Scientist: The target is a type II toxin-antitoxin system RelE/ParE family toxin from Verrucomicrobiaceae.

Target sequence: METEYHRLVPRDLRVALDYYEFEGGPDLADRFFAEVESCISAIEKRPKGHHFSDGGYRRAGLRSFPYHFLYEVDEEGIWIAALRHDNRHPSYGLRRNKRSQR

Starting binder: MKSKAERKREYEREFKKVAKEIEAALEAAGMKNKDAVYLFKKLLKRKVTGRTLGNLKALGRLVERRIR

Folding the sequences together gives this model.
């Protein structure tokens, strides 16, 4: 099972990491990043173990930060569409399609 | 059994190895994903620890996996 990411996921991560580094320094940003990794690992371990969100995506939240991943899973693998703040408008990330034009 | 000094050298070697792999992947993509390049440069400046090595590896997986 492979994990793939929408091209804007690095942007989502950068925006969040810059915020936490500005607010609490590199230690806080590094803790956030480590929880991002832990959340991706949790998704990979139990891809269907997380609640559905709007648009047919599943939602997996970080433990200590108000962020979650939007993702889907099928027989081919895991598609991570977005890293979204818990209070962000629920339409954010829903247009990030696994399939680009072939 | 590994000493503290040996473990530190291993972390530093692994950090350099992972960094070279990420750099090569970013160069192969023509440095096109500016956010991934930015994150890479930020992580390269971190003190080498188990956490920062783990974070660098996580970035490497993101960059080397299929970003579409």
């Amino acid at each position: 099972m492979e994990t793939e990411y929408h091209r804007l996921v690095p942007r989502d991560l950068r925006v969040a990491l810059d915020y936490y580094e500005f607010e609490g320094g590199p230690d806080l940003a590094d803790r956030f990043f480590a929880e991002v990794e832990s959340c991706i690992s949790a998704i990979e371990k139990r891809p269907k173990g997380h609640h559905f969100s709007d648009g047919g995506y599943r939602r997996a939240g970080l433990r200590s930060f108000p962020y979650h991943f939007l993702y889907e899973v099928d027989e081919e693998g895991i598609w991570i569409a977005a890293l979204r703040h818990d209070n962000r408008h629920p339409s954010y990330g829903l247009r990030r399609n696994k399939r680009s034009q072939r | 059994m590994k000493s503290k000094a040996e473990r530190k050298r291993e972390y530093e070697r692994e950090f350099k190895k992972v960094a070279k792999e990420i750099e090569a992947a970013l160069e192969a993509a023509g440095m096109k994903n500016k956010d991934a390049v930015y994150l890479f440069k930020k992580l390269l400046k971190r003190k080498v620890t188990g956490r920062t090595l783990g974070n660098l590896k996580a970035l490497g997986r993101l960059v080397e996996r299929r970003i579409r």

Colleague: Every structure and binding outcome here comes from prediction rather than measurement.

Scientist: With the start as the reference, what does R66L do to complex formation? Binder R66 rests on target E4 and pairs backbones with target Y5.

Colleague: It is predicted to be strongly disfavoured. No reliable pose emerges, so contacts can't explain why.

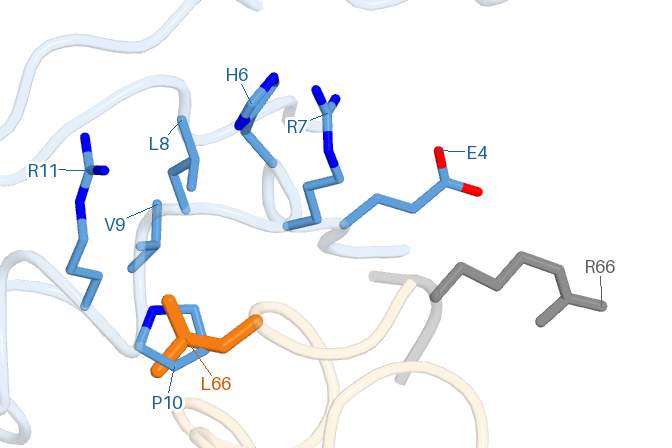
R66L overlaid on the reference pose near target E4, R7 and P10, with the old side chain gray, the new one orange and target residues blue. Each close-up shows one of several predicted models, with close polar atoms joined by dashes; a bond that most other predictions lack is treated as absent in the text.

Scientist: Binder D35 touches target P10 and R11 and salt-bridges R14; binder R65 touches target T3 and Y5 and pairs with E44. D35Q with R65V: gain, loss, or wash?

Colleague: A predicted loss. Q35 trades the salt bridge for a hydrogen bond, and V65 has no steady partner. Either lost charge pair could matter.

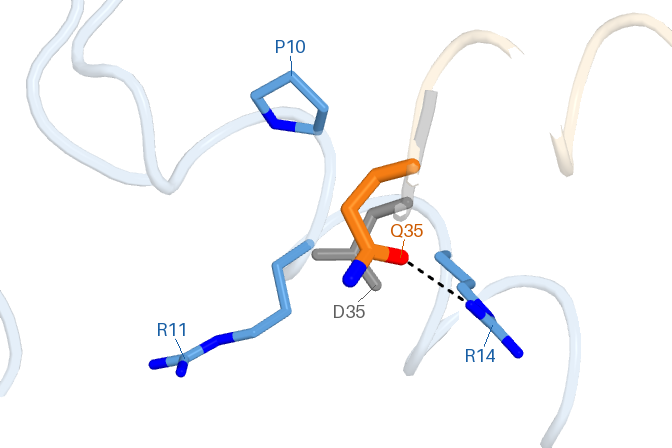
D35Q beside target P10, R11 and R14.

Scientist: Binder L39, in helix 2, lies against target L13 and R14. Is binding impaired by L39H?

Colleague: Yes, severely in the prediction, with no dependable pose. A polar ring probably suits target L13 less well than leucine does.

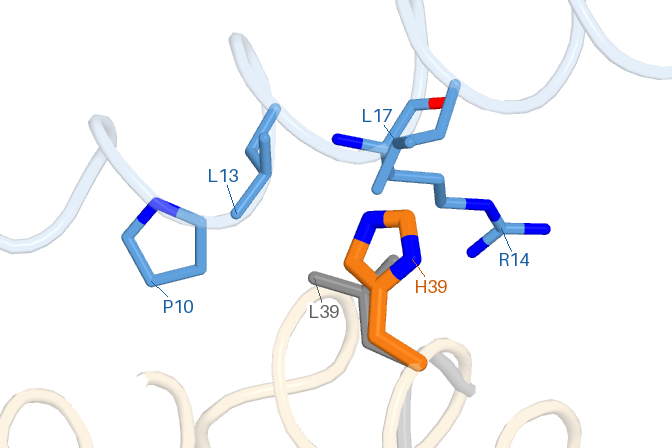
L39H overlaid on the reference pose near target L13, R14 and L17.

Scientist: Binder loop residue R46 salt-bridges target E21 and D30, and binder I67 touches target R7. What do you expect from R46Y with I67V?

Colleague: Complex formation is predicted to be heavily disfavoured, and placement is uncertain. Tyrosine can't supply a positive charge between those acids, a plausible cause, though I67V may contribute.

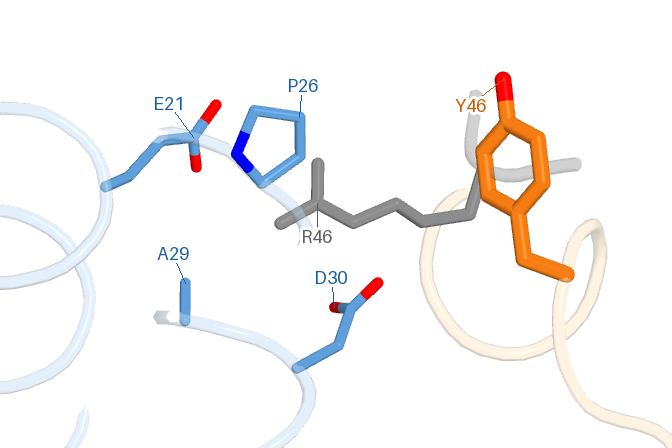
R46Y overlaid on the reference pose near target E21, P26 and D30.

Scientist: L39E replaces the leucine against target L13 and R14. Gain, loss, or wash?

Colleague: A large predicted loss, without a trustworthy pose. Burying a charge probably costs more than pairing with target R14 could repay.

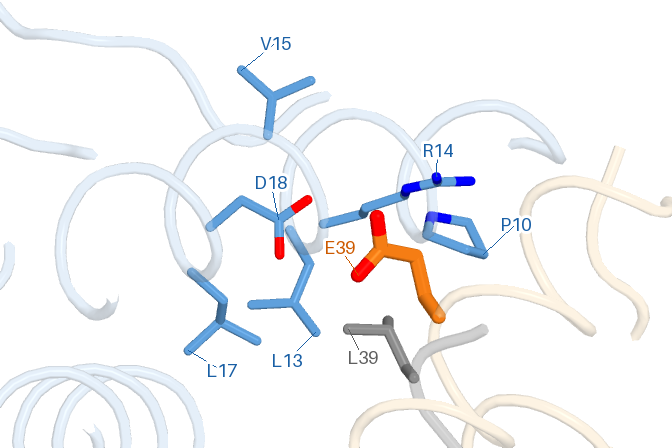
L39E overlaid on the reference pose near target L13, R14 and L17.

Scientist: Do D35S and A36M impair binding? Binder D35 pairs with target R14, while binder A36 only grazes target P10.

Colleague: Yes, predicted binding falls sharply, and no clear pose remains. Serine gives up the charge and methionine may crowd the target helix; their effects can't be separated.

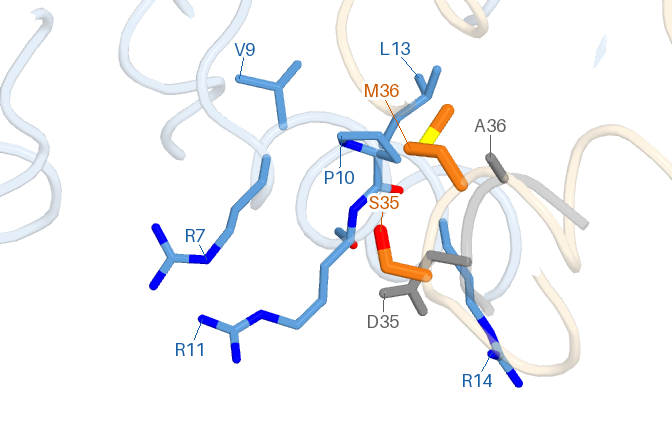
D35S and A36M overlaid on the reference pose near target P10, R11 and R14.

Scientist: Binder L43 meets target F33; binder R51 lies along target D30 and the similarly charged R31. How does the complex fare with L43V and R51E?

Colleague: It is predicted to be strongly disfavoured, with no settled arrangement. Glutamate might suit target R31 but repel D30, and valine may fall short of F33.

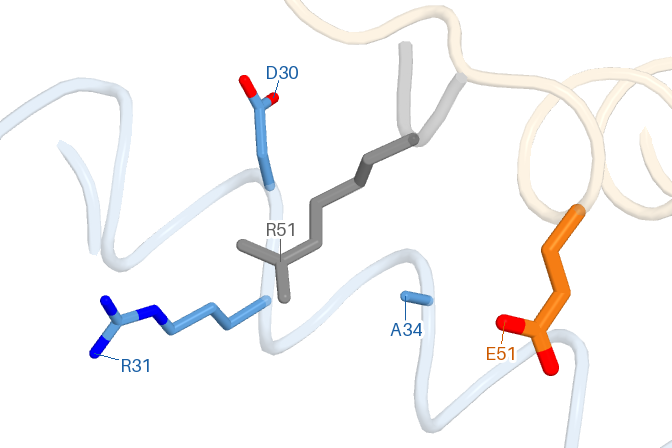
R51E overlaid on the reference pose near target D30, R31 and A34.

Scientist: Quick check on L62I, where binder helix 3 leans on target Y5: gain, loss, or wash?

Colleague: A predicted gain, making this the reference. I62 keeps target Y5, while binder A36 and L39 now pack against target P10. Branching nearer the backbone may subtly reseat the helices.

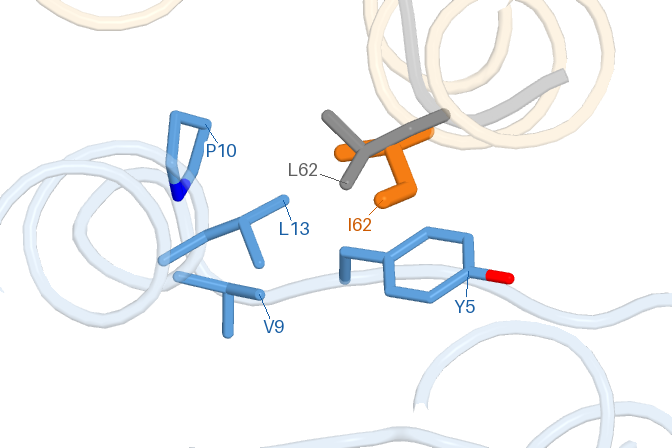
L62I beside target Y5, P10 and L13.

Scientist: Binder L39 now touches target P10, L13 and R14, and binder A58 touches target E37. Is binding impaired by L39F with A58V?

Colleague: Yes, badly, by prediction. F39 shifts to target L13, L17 and F33, V58 also reaches F33, and binder R61 loses its salt bridge to target E37. The combined bulk may spoil the fit.

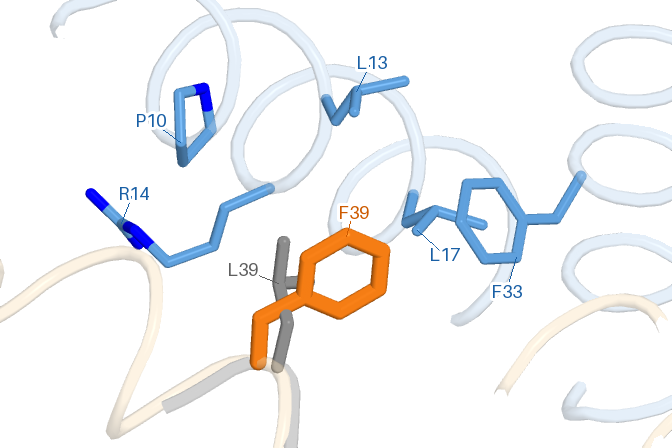
L39F among target L13, L17 and F33.

Scientist: D35E and R61K conserve the charges that pair with target R14 and E37, respectively. What happens to complex formation?

Colleague: It is predicted to be disfavoured. E35 keeps its bridge, but K61 loses target E37 and only brushes Y5 and E44. Side-chain geometry seems to matter alongside charge.

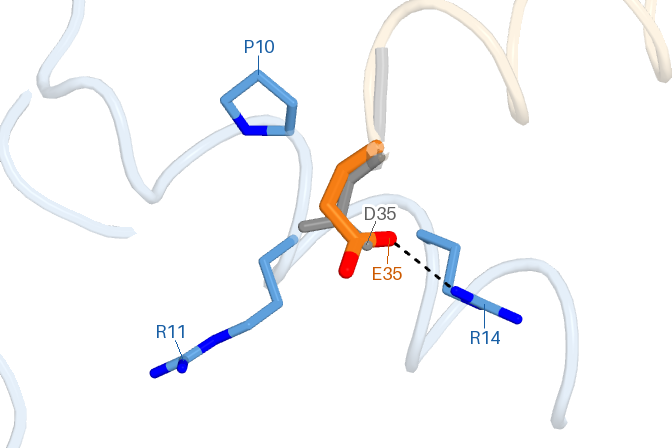
D35E beside target P10, R11 and R14.

Scientist: Binder N33 hydrogen-bonds to the target backbone at R7, and binder N55 does so at D30 and A34. N33D with N55Y: gain, loss, or wash?

Colleague: A large predicted loss, in a different pose. D33 salt-bridges target R7, while Y55 finds no lasting contact. Perhaps the ring can't fit where asparagine meets the backbone, though neither substitution is isolated.

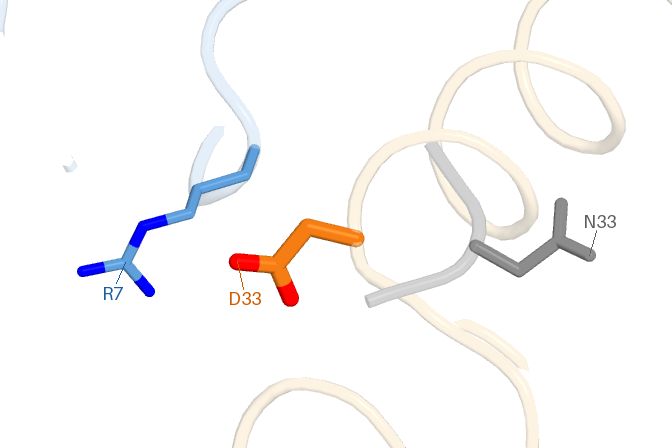
N33D near target R7, with the reference binder overlaid on the new pose.

Scientist: Do L39Q and R65E impair binding? Binder L39 sits against target P10, L13 and R14, and binder R65 against target Y5.

Colleague: Yes, greatly in the prediction, leaving the pose unresolved. That fits a need for hydrophobic packing at binder position 39, although E65 may add to it.

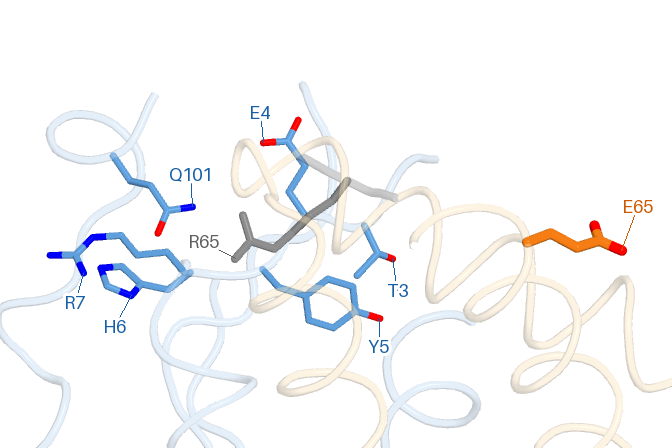
R65E overlaid on the reference pose near target T3, E4 and Y5.

Scientist: Binder R51 lies across target D30, R31 and A34, and binder I62 meets target Y5. Predict the outcome of R51E with I62V.

Colleague: The complex is expected to be strongly disfavoured. V62 still touches target Y5, but E51 holds nothing consistently. Repulsion from target D30 would fit both R51E designs, though each carries another substitution.

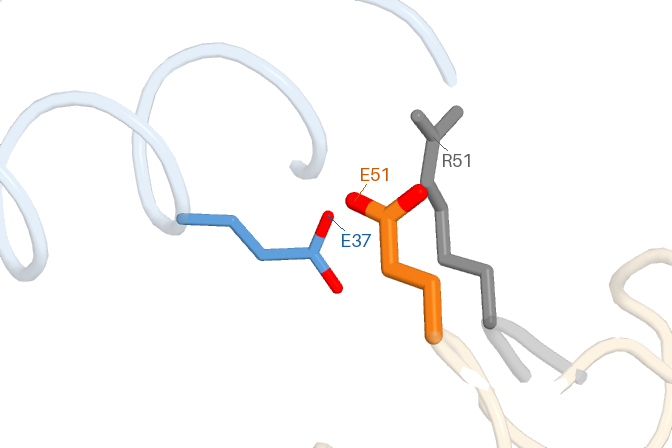
R51E near target E37, with the reference binder overlaid on the new pose.

Scientist: Binder Y38 touches target R14 and hydrogen-bonds to D18; binder R65 rests on target Y5. Y38Q with R65A: gain, loss, or wash?

Colleague: A predicted gain, and both join the reference. Q38 keeps target R14 and A65 keeps target Y5. Binder K42 adds a salt bridge to target D18, and both it and binder L39 reach target L17. Smaller side chains may let helix 2 settle closer.

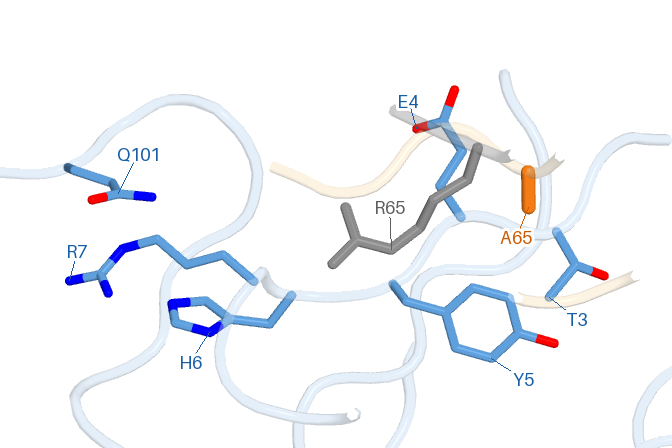
R65A beside target T3, E4 and Y5.

Scientist: Is binding impaired by A58L, which enlarges the binder alanine against target E37?

Colleague: No, it's predicted to be roughly preserved, and the reference stays. L58 adds target F33 and V36, so there seems to be room, but filling it brings no clear benefit.

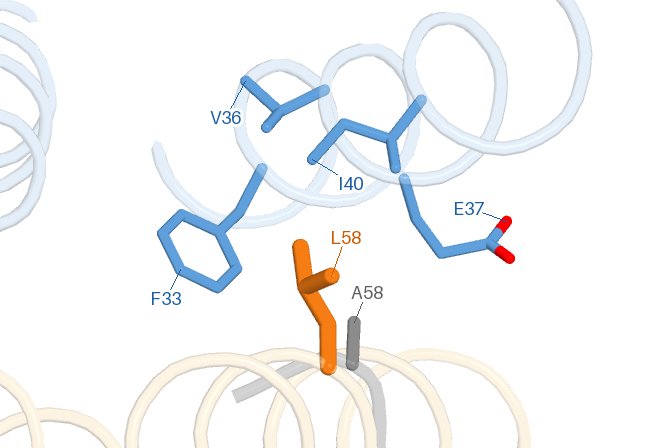
A58L beside target F33, V36 and E37.

Scientist: Binder D35 salt-bridges target R14, and binder K42 bridges target D18 and E21. What do D35I and K42N do to complex formation?

Colleague: It is predicted to be heavily disfavoured. The binder sits differently, with I35 at target E37 and I40, and N42 at target E4 and Y5. The original charge pairs probably help position helix 2.

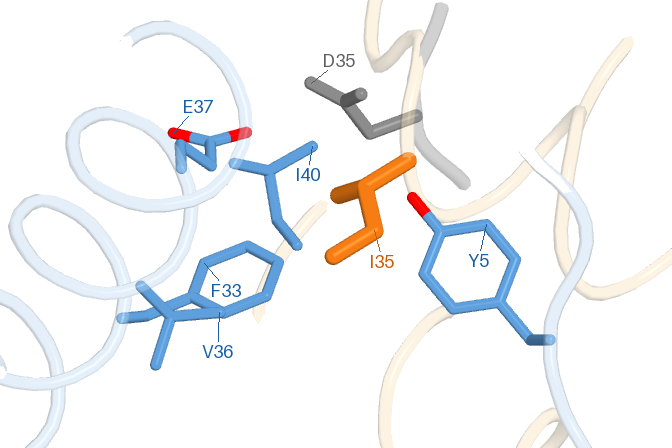
D35I near target E37 and I40, with the reference binder overlaid on the new pose.

Scientist: Binder N33 touches target P10 and the R7 backbone; binder R66 touches target E4 and the Y5 backbone. N33D with R66L: gain, loss, or wash?

Colleague: A predicted gain, so this becomes the reference. D33 keeps target P10, and L66 nestles against target Y5 and P10, while binder I67 and R68 give up contacts. Hydrophobic packing may outweigh the lost polar bonds. Both substitutions appear in much poorer designs, R66L on its own, so context evidently matters.

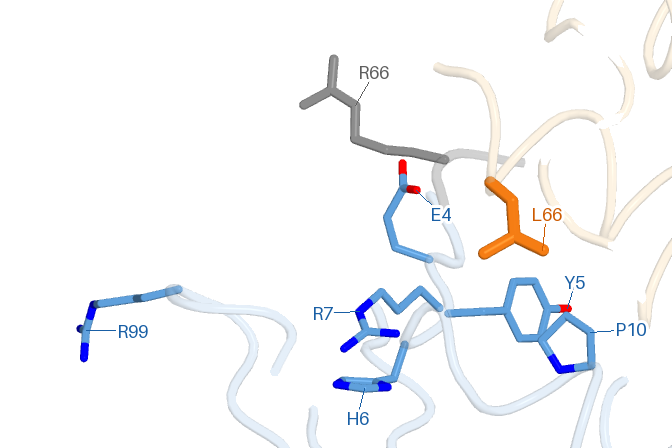
R66L beside target E4, Y5 and P10.

Scientist: Do R46Y and N55L impair binding? Binder R46 pairs with target E21 and D30, and binder N55 bonds to the target backbone at D30 and A34.

Colleague: Yes, predicted binding drops steeply, with no convincing pose. The new side chains can't reproduce those polar interactions, which likely explains it.

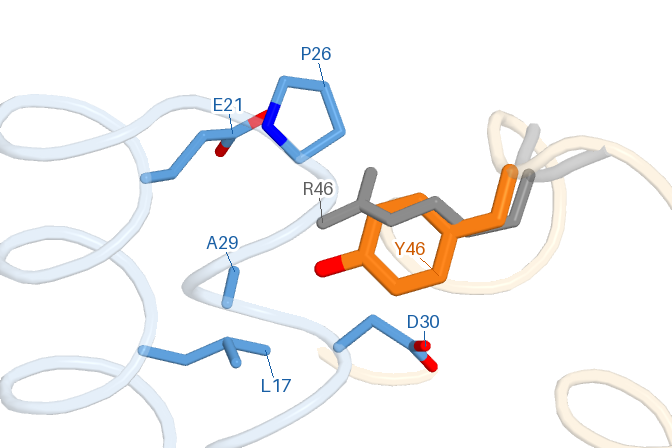
R46Y near target E21, P26 and D30.

Scientist: What about complex formation with L43K and R46Y? Binder L43 contacts target F33, and binder R46 spans target E21 and D30.

Colleague: It is predicted to be strongly disfavoured, and the binder can't be placed reliably. A charge beside target F33 and none between the acids could both hurt.

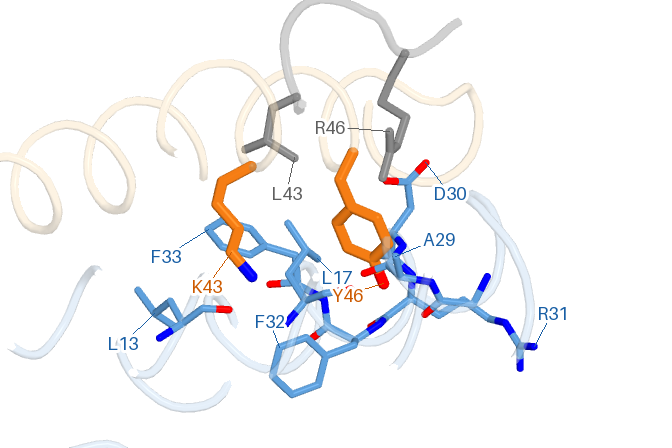
R46Y and L43K overlaid on the reference pose near target L17, D30 and F33.

Scientist: Which design ranks highest overall?

Colleague: The one carrying N33D, Y38Q, L62I, R65A and R66L, predicted to bind far better than the start, with a confidently modelled interface: MKSKAERKREYEREFKKVAKEIEAALEAAGMKDKDAVQLFKKLLKRKVTGRTLGNLKALGRIVEALIR

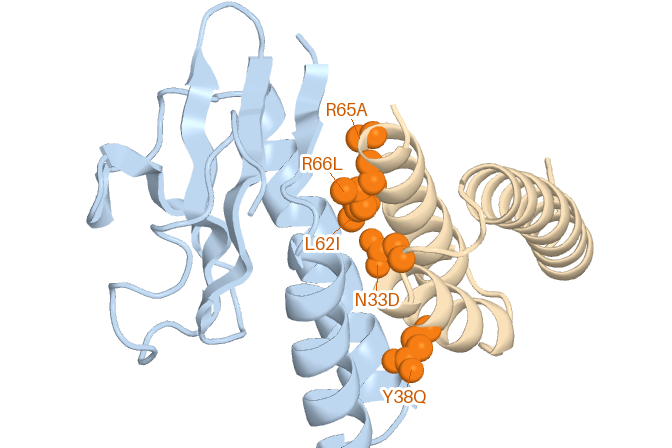
The whole final complex, with the target pale blue, the binder pale orange and side chains that differ from the start as orange spheres.

Scientist: So what does this target want from a binder?

Colleague: The predictions favour a closely fitted hydrophobic centre: binder L39 against target P10, L13 and L17, and binder L43 and L59 against target F33. Around target Y5, they favour isoleucine at binder position 62 and, in this background, alanine at 65 and leucine at 66. Position 58 takes alanine or leucine.

Around that centre they favour matched charges: binder D35 with target R14, binder K42 with target D18 and E21, binder R46 with target E21 and D30, and binder R61 with target E37. Binder N55 supplies hydrogen bonds to the target backbone.

They argue most directly against polar or charged residues at binder position 39. Less certainly, since the substitutions come in pairs, they argue against phenylalanine there, glutamate at 51, and replacing L43, N55 or the binder's salt-bridging residues.